Scientist: One tyrosine stands out on this target, the only aromatic ring in a patch of helices lined mostly with leucine, alanine, proline and methionine, with a few charged residues around it. The target is a bacterial DUF1801 domain-containing protein, and the binder is a nanobody.
Target sequence: MGVREEISKIPKLKNIGLALIDYIESLYPGIIFELKTKRWVPSENFVTFTVQHARAQNIVISLRGNPKEFLEFEELPLREGMGYGAYTECTLERANQLPALAMHVRKAYELYSEGSTRDKKHPKITEI
Starting nanobody, the first parent sequence: EVQLVESGGGLVQAGGSLRLSCVASGITFSKFLIAWYRQPPGNERDWVATIIRKLPVLADSVKGRFTVSRDNAKNTLYLQMNSLEPEDTATYYCWDAHQPIWGQGTLVTVSS

Here is the predicted structure of the unmutated complex.
Amino acid sequence: MGVREEISKIPKLKNIGLALIDYIESLYPGIIFELKTKRWVPSENFVTFTVQHARAQNIVISLRGNPKEFLEFEELPLREGMGYGAYTECTLERANQLPALAMHVRKAYELYSEGSTRDKKHPKITEI
Amino acid sequence: EVQLVESGGGLVQAGGSLRLSCVASGITFSKFLIAWYRQPPGNERDWVATIIRKLPVLADSVKGRFTVSRDNAKNTLYLQMNSLEPEDTATYYCWDAHQPIWGQGTLVTVSS
């Protein structure tokens, strides 16, 4: 079973989840996702997914980088992930979250590749 | 320098169709997430549609009526709007996630 097939088990998120995978592949062509325990881990480990299709019907996203590195938007709350500030988490559950999430995935890719930090306020994405 | 320019807005009767364009300059269009938003008079901007490579995603309120497509050779994103309703009256903006950056907007007015 592949990452796209598992995402497709959540009908309300299928299109936005597949779009997110397509975006990640545009950042790093040829990226390969492997299922490790319950997390989908790419060969370039800047973003991981836990697909929760039984009860929650959402996707938990883990991003490489401290929450302070990300511009938080009202539609996509961020929280601290594992690793004492090394990761940031959010939950994908609605289609209008996709633009904000894509920005964060791109930022995580940049941090993974280069490393740098900056703090910012948390506007709505439409206010910037 | 990245710029986004919307066009194609205008006055159309309910039930009619309109095609909006968003032309991007300064970057390779195929690698960016581009989205359409709209701002009805006196309201906040609302998300309408996103396209990433070839996969469109649309808001529930416009599914079945709107389609989104892209022409990478022209660095252009299209929003095809069919079966327009007065509630679709808004300024339509395209948005790019890279900077991020907004276009200047194009006004669509749907009369009854």
What does the starting nanobody do there?

Colleague: The ring is the target's Tyr23. The binder's Leu33 (CDR1) and Ile52 (CDR2) rest against it, while Arg53 forms a salt bridge with the target's Glu25. In CDR3, Trp95 covers the target's Pro99 and Met103, and His98 hydrogen-bonds to the target's Arg106. Binder numbers simply count along the chain, not by an antibody scheme. Both the structures and the effects discussed here are computed, not measured: plausible predictions that remain unverified.

Scientist: Take a variant with Lys31→Gly in CDR1 plus Arg53→Ile and Val57→Ala in CDR2. What is at stake?

Colleague: Lys31 only grazes the target's Tyr23 and Ser26. Arg53 touches Asp22 and Ser26 besides pairing with Glu25, and Val57 sits against Asn15 and Ile16. The modelled interface deteriorates. Gly31 and Ala57 hold no lasting contact, Ile53 keeps only Ser26, and the binder shifts. Isoleucine has no charge to offer Glu25, which may contribute, but the three replacements can't be separated.

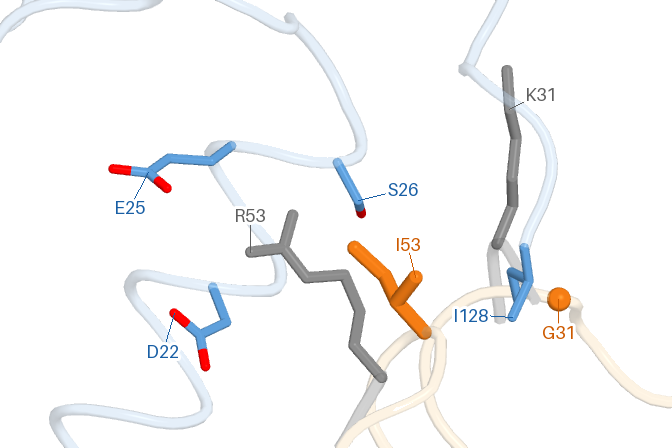
Arg53→Ile and Lys31→Gly, with the old side chains in gray, the new ones in orange and the target's Asp22, Glu25, Ser26 and Ile128 in blue. The close-ups each come from a single predicted structure, whose polar contacts are dashed; only those that persist from model to model count as bonds in the text.

Scientist: Staying in CDR2 of the same parent sequence, what about Thr50→Asp, Ile52→Val and Leu55→Tyr together?

Colleague: Thr50 touches the target's Leu98; Ile52 reaches Ala19, Asp22, Tyr23 and Leu98; Leu55 covers Leu18 and Ala19. This combination is computed to be strongly unfavorable. The model can't settle on a placement, so no new contacts can be read. A negative charge at 50 would suit nonpolar Leu98 poorly, though that is only one candidate among three.

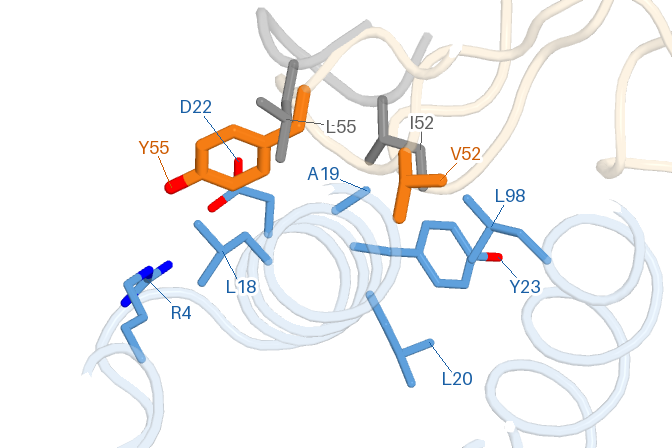
Ile52→Val and Leu55→Tyr, laid onto the earlier design's pose, near target residues including Leu18, Ala19, Asp22, Tyr23 and Leu98.

Scientist: Suppose Arg53→Gly is paired with Leu55→Ser. Arg53 gives up its salt bridge to Glu25, and Leu55 its cover over Leu18 and Ala19.

Colleague: Predicted binding stays about level, so the parent sequence is kept. Gly53 loses the target altogether. Ser55 still touches Ala19 and gains a hydrogen bond to the target's Asp22, while the binder's Ala97 picks up Met103. The new polar contact may offset the lost charge pair, but the pairing of edits leaves that open.

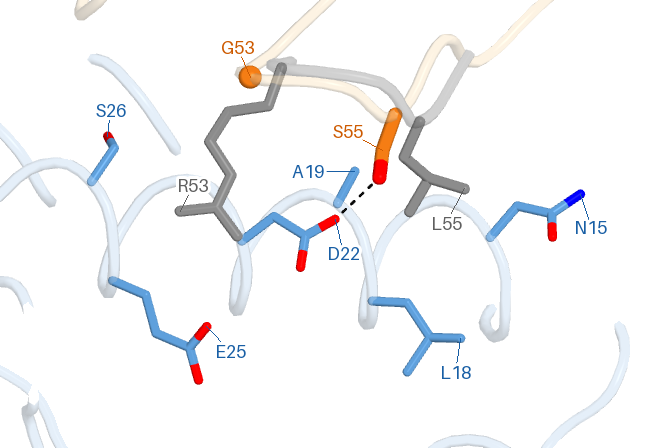
Leu55→Ser and Arg53→Gly, with the target's Asn15, Leu18, Ala19, Asp22, Glu25 and Ser26.

Scientist: Now a single replacement in CDR3, His98→Trp. The histidine hydrogen-bonds to Arg106 and lies against it.

Colleague: Again there is no real change in the modelled interface, and the parent sequence stands. Trp98 touches the target's Leu27 as well as Arg106, and its backbone hydrogen-bonds to Arg106. Meanwhile Thr50 and Ile52 lose Leu98, and Arg53 loses its contact with Asp22. The larger ring probably gains surface locally at about the price paid elsewhere.

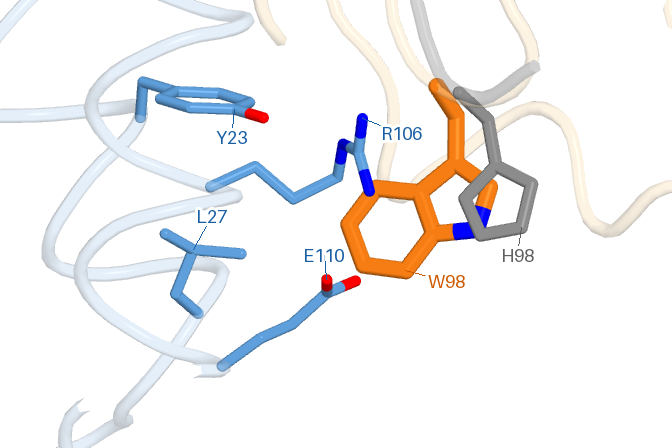
His98→Trp, with the target's Tyr23, Leu27, Arg106 and Glu110.

Scientist: Next, Thr50→Arg, Leu55→Ser and Pro100→Ala. Thr50 touches Leu98, Leu55 touches Leu18 and Ala19, and Pro100, in CDR3, touches Met103.

Colleague: This variant is predicted to diminish binding severely. Its placement is too uncertain for any new contact to be trusted. Ser55 alongside Gly53 leaves the prediction level, so suspicion leans toward the other two positions. A bulky, charged arginine facing nonpolar Leu98 is a plausible culprit, but Pro100→Ala isn't excluded.

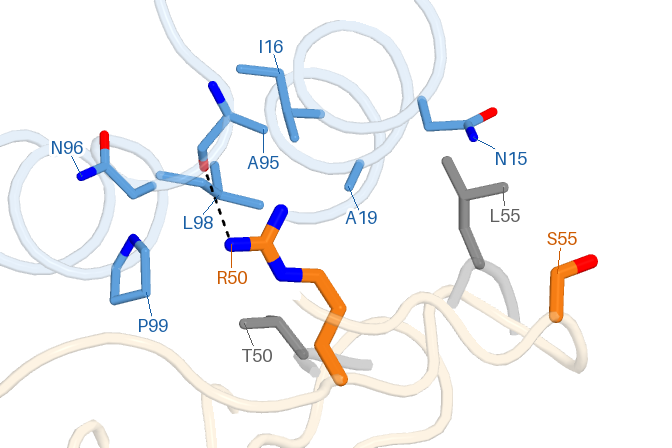
Thr50→Arg and Leu55→Ser, near target residues including Asn15, Ile16, Ala19, Leu98 and Pro99.

Scientist: And Ile52→Val with Leu55→Ser, with nothing else altered? Ile52 spans Ala19, Asp22, Tyr23 and Leu98; Leu55 covers Leu18 and Ala19.

Colleague: The modelled interface improves, and this variant becomes the parent sequence, carrying Val52 and Ser55 forward. Val52 keeps Ala19, Asp22 and Tyr23 but drops Leu98. Ser55 holds Ala19 and hydrogen-bonds to Asp22. Elsewhere, Trp47 gains Pro99 and Arg53 loses Ser26. A small polar side chain probably suits Asp22 better than leucine does, though the share owed to Val52 is unknown.

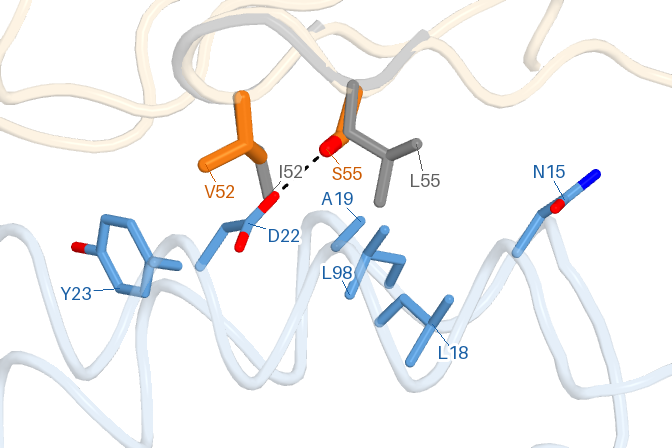
Ile52→Val and Leu55→Ser, with the target's Asn15, Leu18, Ala19, Asp22, Tyr23 and Leu98.

Scientist: From that new parent sequence, try Ser55→Gly with Pro100→Ala. The serine has its hydrogen bond to Asp22 and its contact with Ala19; the proline has Met103.

Colleague: The combination is computed to be highly unfavorable. Gly55 touches nothing lastingly, and Ala100 meets Arg106 instead of Met103. Val52 loses Asp22 and Tyr23, and Val57 loses Asn15. New contacts from Phe32 to Ser26 and Ala35 to Pro99, plus a backbone hydrogen bond from Ala97 to Tyr23, don't make up for it. Glycine has no side chain to bond with Asp22, a likely part of the loss, but Ala100 is changed too.

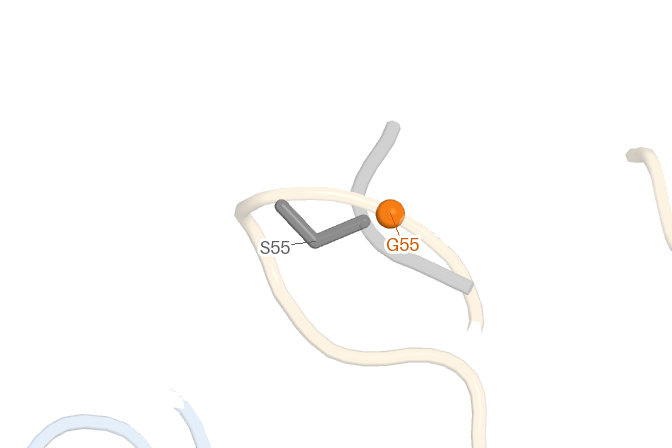
Ser55→Gly, with the old binder laid onto the new pose; no target residue is close enough to be drawn.

Scientist: What if CDR3 becomes more charged, with His98→Lys and Pro100→Glu? His98 lies against Arg106 and bonds to it through its backbone, and Pro100 touches Met103.

Colleague: This one is predicted to diminish binding, and the parent sequence stays. Oddly, the listed contacts survive: Lys98 keeps both links to Arg106, and Glu100 still meets Met103. So contacts alone don't explain the result. Like charges at Lys98 and Arg106 probably repel, though Glu100 could share the blame.

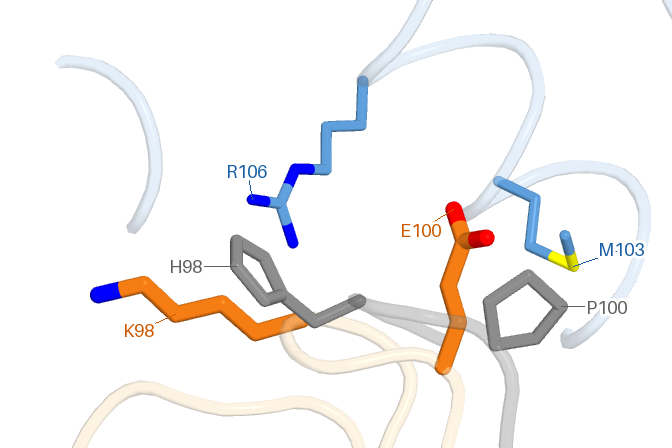
His98→Lys and Pro100→Glu, with the target's Met103 and Arg106.

Scientist: Consider more nonpolar bulk: Leu33→Ile, Ala97→Leu and Gln99→Leu. Leu33 rests on Tyr23 and Ala102, Ala97 skims Met103 and Arg106, and Gln99 skims Arg106.

Colleague: The modelled interface deteriorates sharply. Ile33 moves to Ala19 and Leu98, Leu97 reaches Tyr23 and Ala102, and Leu99 finds nothing lasting. The binder shifts, and Val52 loses Asp22, Ser55 loses Ala19, and His98 loses its backbone hydrogen bond to Arg106. Leucines at 97 and 99 offer nothing polar to charged Arg106, a possible factor that this trio can't isolate.

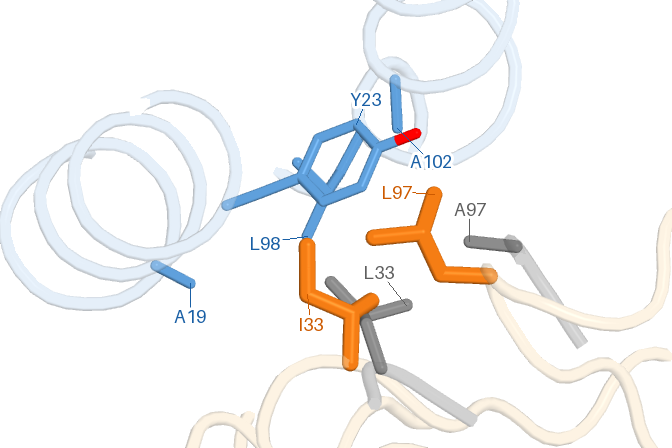
Leu33→Ile and Ala97→Leu, with the old binder laid onto the new pose, near the target's Ala19, Tyr23, Leu98 and Ala102.

Scientist: A cleaner question, then: Trp95→Val alone. The tryptophan lies on Pro99 and Met103.

Colleague: That single replacement is predicted to diminish binding greatly. Val95 keeps neither contact. Val57 also loses Asn15, and His98 loses its backbone hydrogen bond to Arg106. Valine is much smaller and has no aromatic ring, so it probably can't cover the Pro99 and Met103 surface. Here the effect belongs to one position.

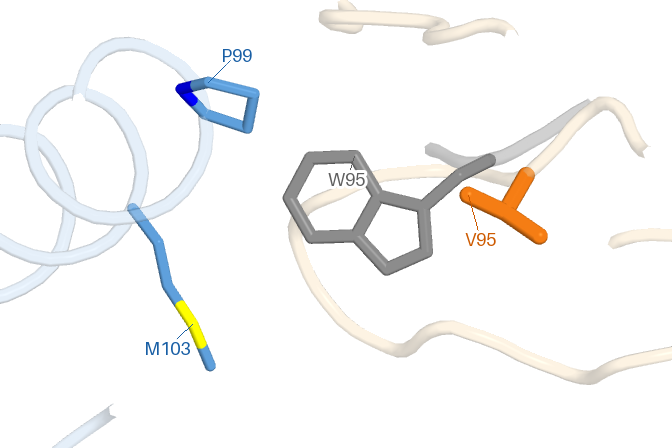
Trp95→Val, with the target's Pro99 and Met103.

Scientist: Thr50→Asp can also be taken by itself. In the current parent sequence, Thr50 just brushes Leu98 and Pro99.

Colleague: It is computed to be very unfavorable, with no trustworthy placement to read contacts from. A lone negative charge beside two nonpolar residues is the likely problem. In this parent sequence, Asp50 is enough to undo the prediction without help from any other edit.

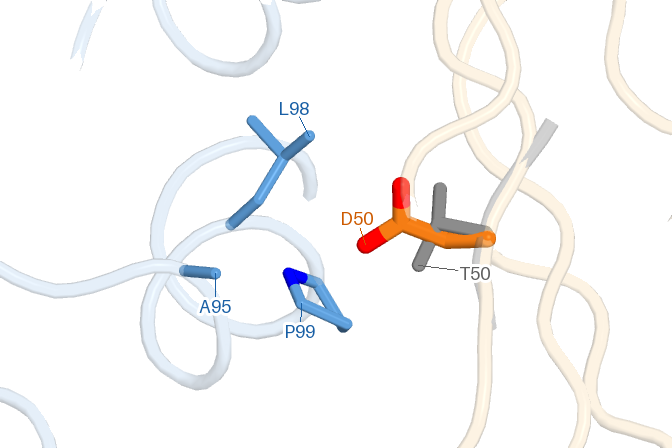
Thr50→Asp, laid onto the earlier design's pose, with the target's Ala95, Leu98 and Pro99.

Scientist: How about Phe32→Ile, Val57→Met and Ala97→Ile? Phe32 has no lasting contact, Val57 sits on Asn15 and Ile16, and Ala97 skims Met103 and Arg106.

Colleague: The modelled interface deteriorates, so the parent sequence remains. Ile32 gains Tyr23 and Ile128, Met57 swaps its partners for Ala95, and Ile97 touches Tyr23 and Ala102 with a backbone hydrogen bond to Arg106. But the binder shifts: Leu33 loses Ala102, Trp47 loses Pro99, and Val52 loses Tyr23. The added nonpolar bulk probably disturbs more than it gains, with no single edit identifiable as the cause.

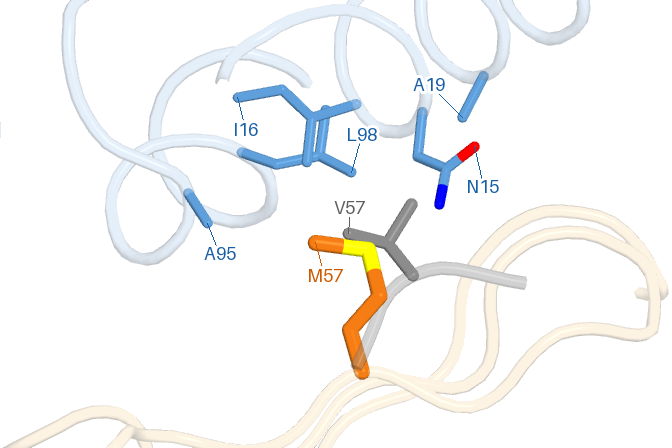
Val57→Met, with the target's Asn15, Ile16, Ala19, Ala95 and Leu98.

Scientist: Now aromatic swaps: Val52→His, Trp95→Phe and Pro100→Trp. Val52 touches Ala19, Asp22 and Tyr23; Trp95 touches Pro99 and Met103; Pro100 touches Met103.

Colleague: Together they are computed to be unfavorable. His52 keeps Asp22 and Tyr23 but not Ala19, Phe95 keeps Met103 but not Pro99, and Trp100 stays on Met103. Ala97 gains Pro99 and His98 hydrogen-bonds to Tyr23, while Ser55 loses Ala19. Phenylalanine's smaller ring may simply cover less than tryptophan's, though the other two changes cloud that reading.

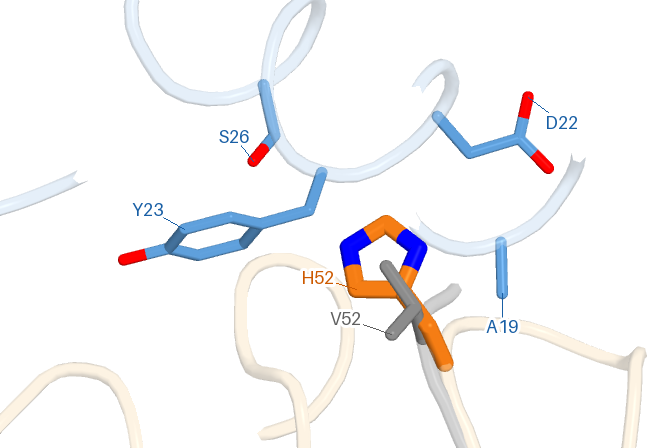
Val52→His, with the target's Ala19, Asp22, Tyr23 and Ser26.

Scientist: Then Lys54→Ser, His98→Arg and Pro100→Gln. Lys54 has no lasting contact, His98 lies on Arg106 with a backbone hydrogen bond, and Pro100 meets Met103.

Colleague: A large predicted loss of binding follows. Ser54 touches nothing lastingly, Arg98 keeps only the backbone bond, and Gln100 stays on Met103. The pose shifts, costing Leu33 its Ala102 contact and Ser55 both Ala19 and Asp22, while Ala97 gains Tyr23. Arginine facing the target's own arginine suggests charge repulsion, as lysine does at this position, but it isn't tested alone.

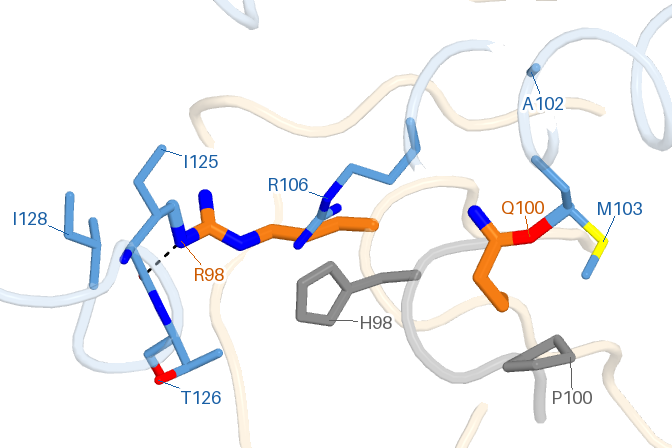
His98→Arg and Pro100→Gln, near target residues including Ala102, Met103 and Arg106.

Scientist: What does Ala97→Glu do as a lone replacement? The alanine only skims Met103 and Arg106.

Colleague: It is predicted to boost binding, and Glu97 joins the parent sequence. The new side chain forms a salt bridge with Arg106 and a hydrogen bond with Tyr23, and lies against both. Val57 gains Leu98, while Trp47 loses Pro99. Opposite charges meeting at Arg106 are the likely reason, and with a single edit the credit is clear.

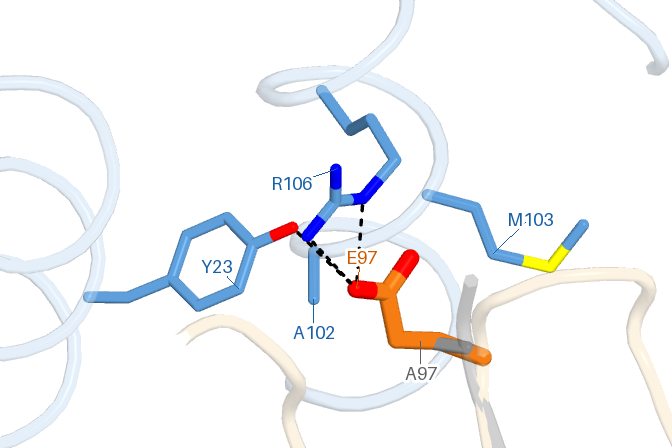
Ala97→Glu, with the target's Tyr23, Ala102, Met103 and Arg106.

Scientist: On that parent sequence, consider Ala35→Pro in CDR1 with Val57→Tyr. Ala35 brushes Pro99, and Val57 now touches Asn15 and Leu98.

Colleague: The modelled interface deteriorates badly. Pro35 has no lasting contact. Tyr57 does reach Leu18, Ala19 and Asp22, with a hydrogen bond to Asp22, but the whole pose moves. Leu33 loses Pro99, Trp47 loses Asn96, and Arg53 loses its salt bridge to Glu25. Ser30 and Tyr37 find new contacts at Glu127, Ile128 and Asn96. Tyrosine's bulk may force the shift, though Pro35 could equally be involved.

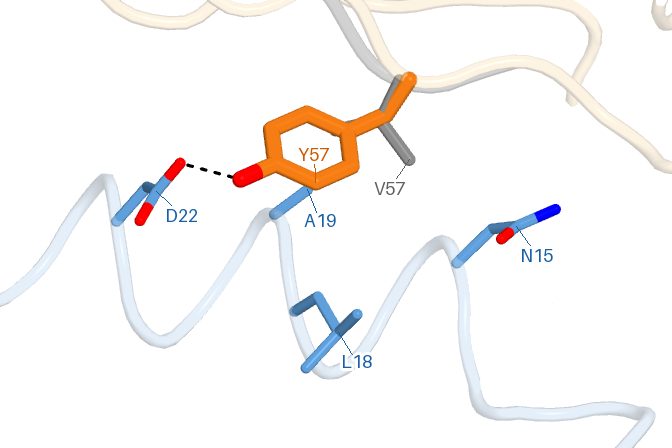
Val57→Tyr, with the old binder laid onto the new pose, near the target's Asn15, Leu18, Ala19 and Asp22.

Scientist: And Lys54→Ser, Pro56→Thr and Pro100→Gln? Lys54 grazes Asp22, Pro56 grazes Asn15, and Pro100 rests on Met103.

Colleague: The modelled interface improves, and all three are carried forward. Yet the replaced residues touch just what they did before. Val57 gains Ala95, and Glu97 gains Ala102 and Met103 while resting less on Arg106; Leu33 loses Leu98. These small rearrangements don't clearly explain the gain, and it can't be assigned to one edit.

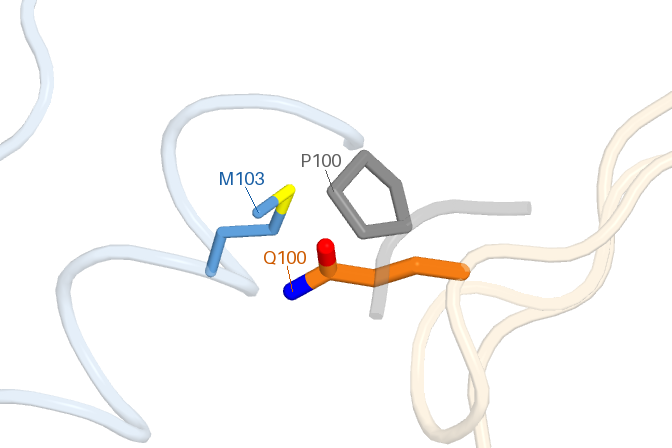
Pro100→Gln, with the target's Met103.

Scientist: So which sequence stands as the overall best?

Colleague: This last parent sequence, with Val52, Ser54, Ser55, Thr56, Glu97 and Gln100 in place of the original residues. It is predicted to be far better than the starting nanobody, with a confidently modelled interface.
Final nanobody: EVQLVESGGGLVQAGGSLRLSCVASGITFSKFLIAWYRQPPGNERDWVATIVRSSTVLADSVKGRFTVSRDNAKNTLYLQMNSLEPEDTATYYCWDEHQQIWGQGTLVTVSS

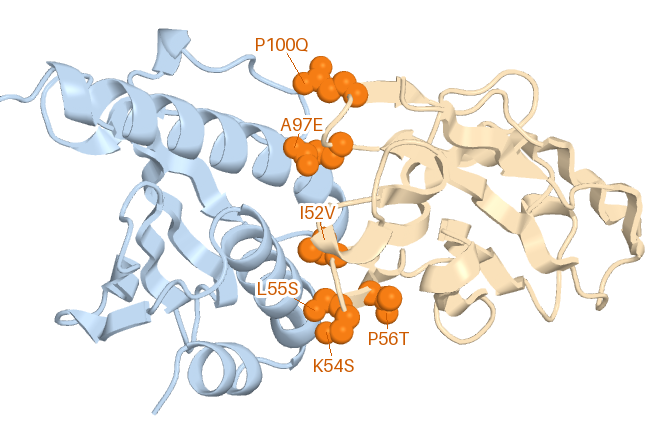
The whole final complex, with the target in pale blue, the binder in pale orange and the side chains that differ from the start as orange spheres.

Scientist: What does this target want from a binder?

Colleague: The predictions favor a broad tryptophan at 95 over Pro99 and Met103; valine alone there is a large predicted loss. They favor an acid at 97, where glutamate meets Arg106 and Tyr23, while leucine and isoleucine appear only in losing combinations. At 98, extra positive charge near Arg106 looks unwise, though lysine and arginine are never tested alone.

Scientist: And CDR2?

Colleague: Keep 50 small and uncharged: aspartate fails alone in the predictions, and arginine fails in company. Serine at 55 can bond to Asp22 and is in the best design, but its effect is never isolated. Valine suits 52, against Asp22 and Tyr23, and also 57, where alanine, methionine and tyrosine all come in losing groups. Arg53 pairs with Glu25, yet glycine there, alongside Ser55, leaves the prediction level, so that salt bridge may be helpful rather than essential. At 100, glutamine is acceptable in the best design, while alanine appears only in strongly unfavorable combinations. Overall, the predictions favor matching charge at the rim, nonpolar cover over the helices, and no bulk that shifts the pose.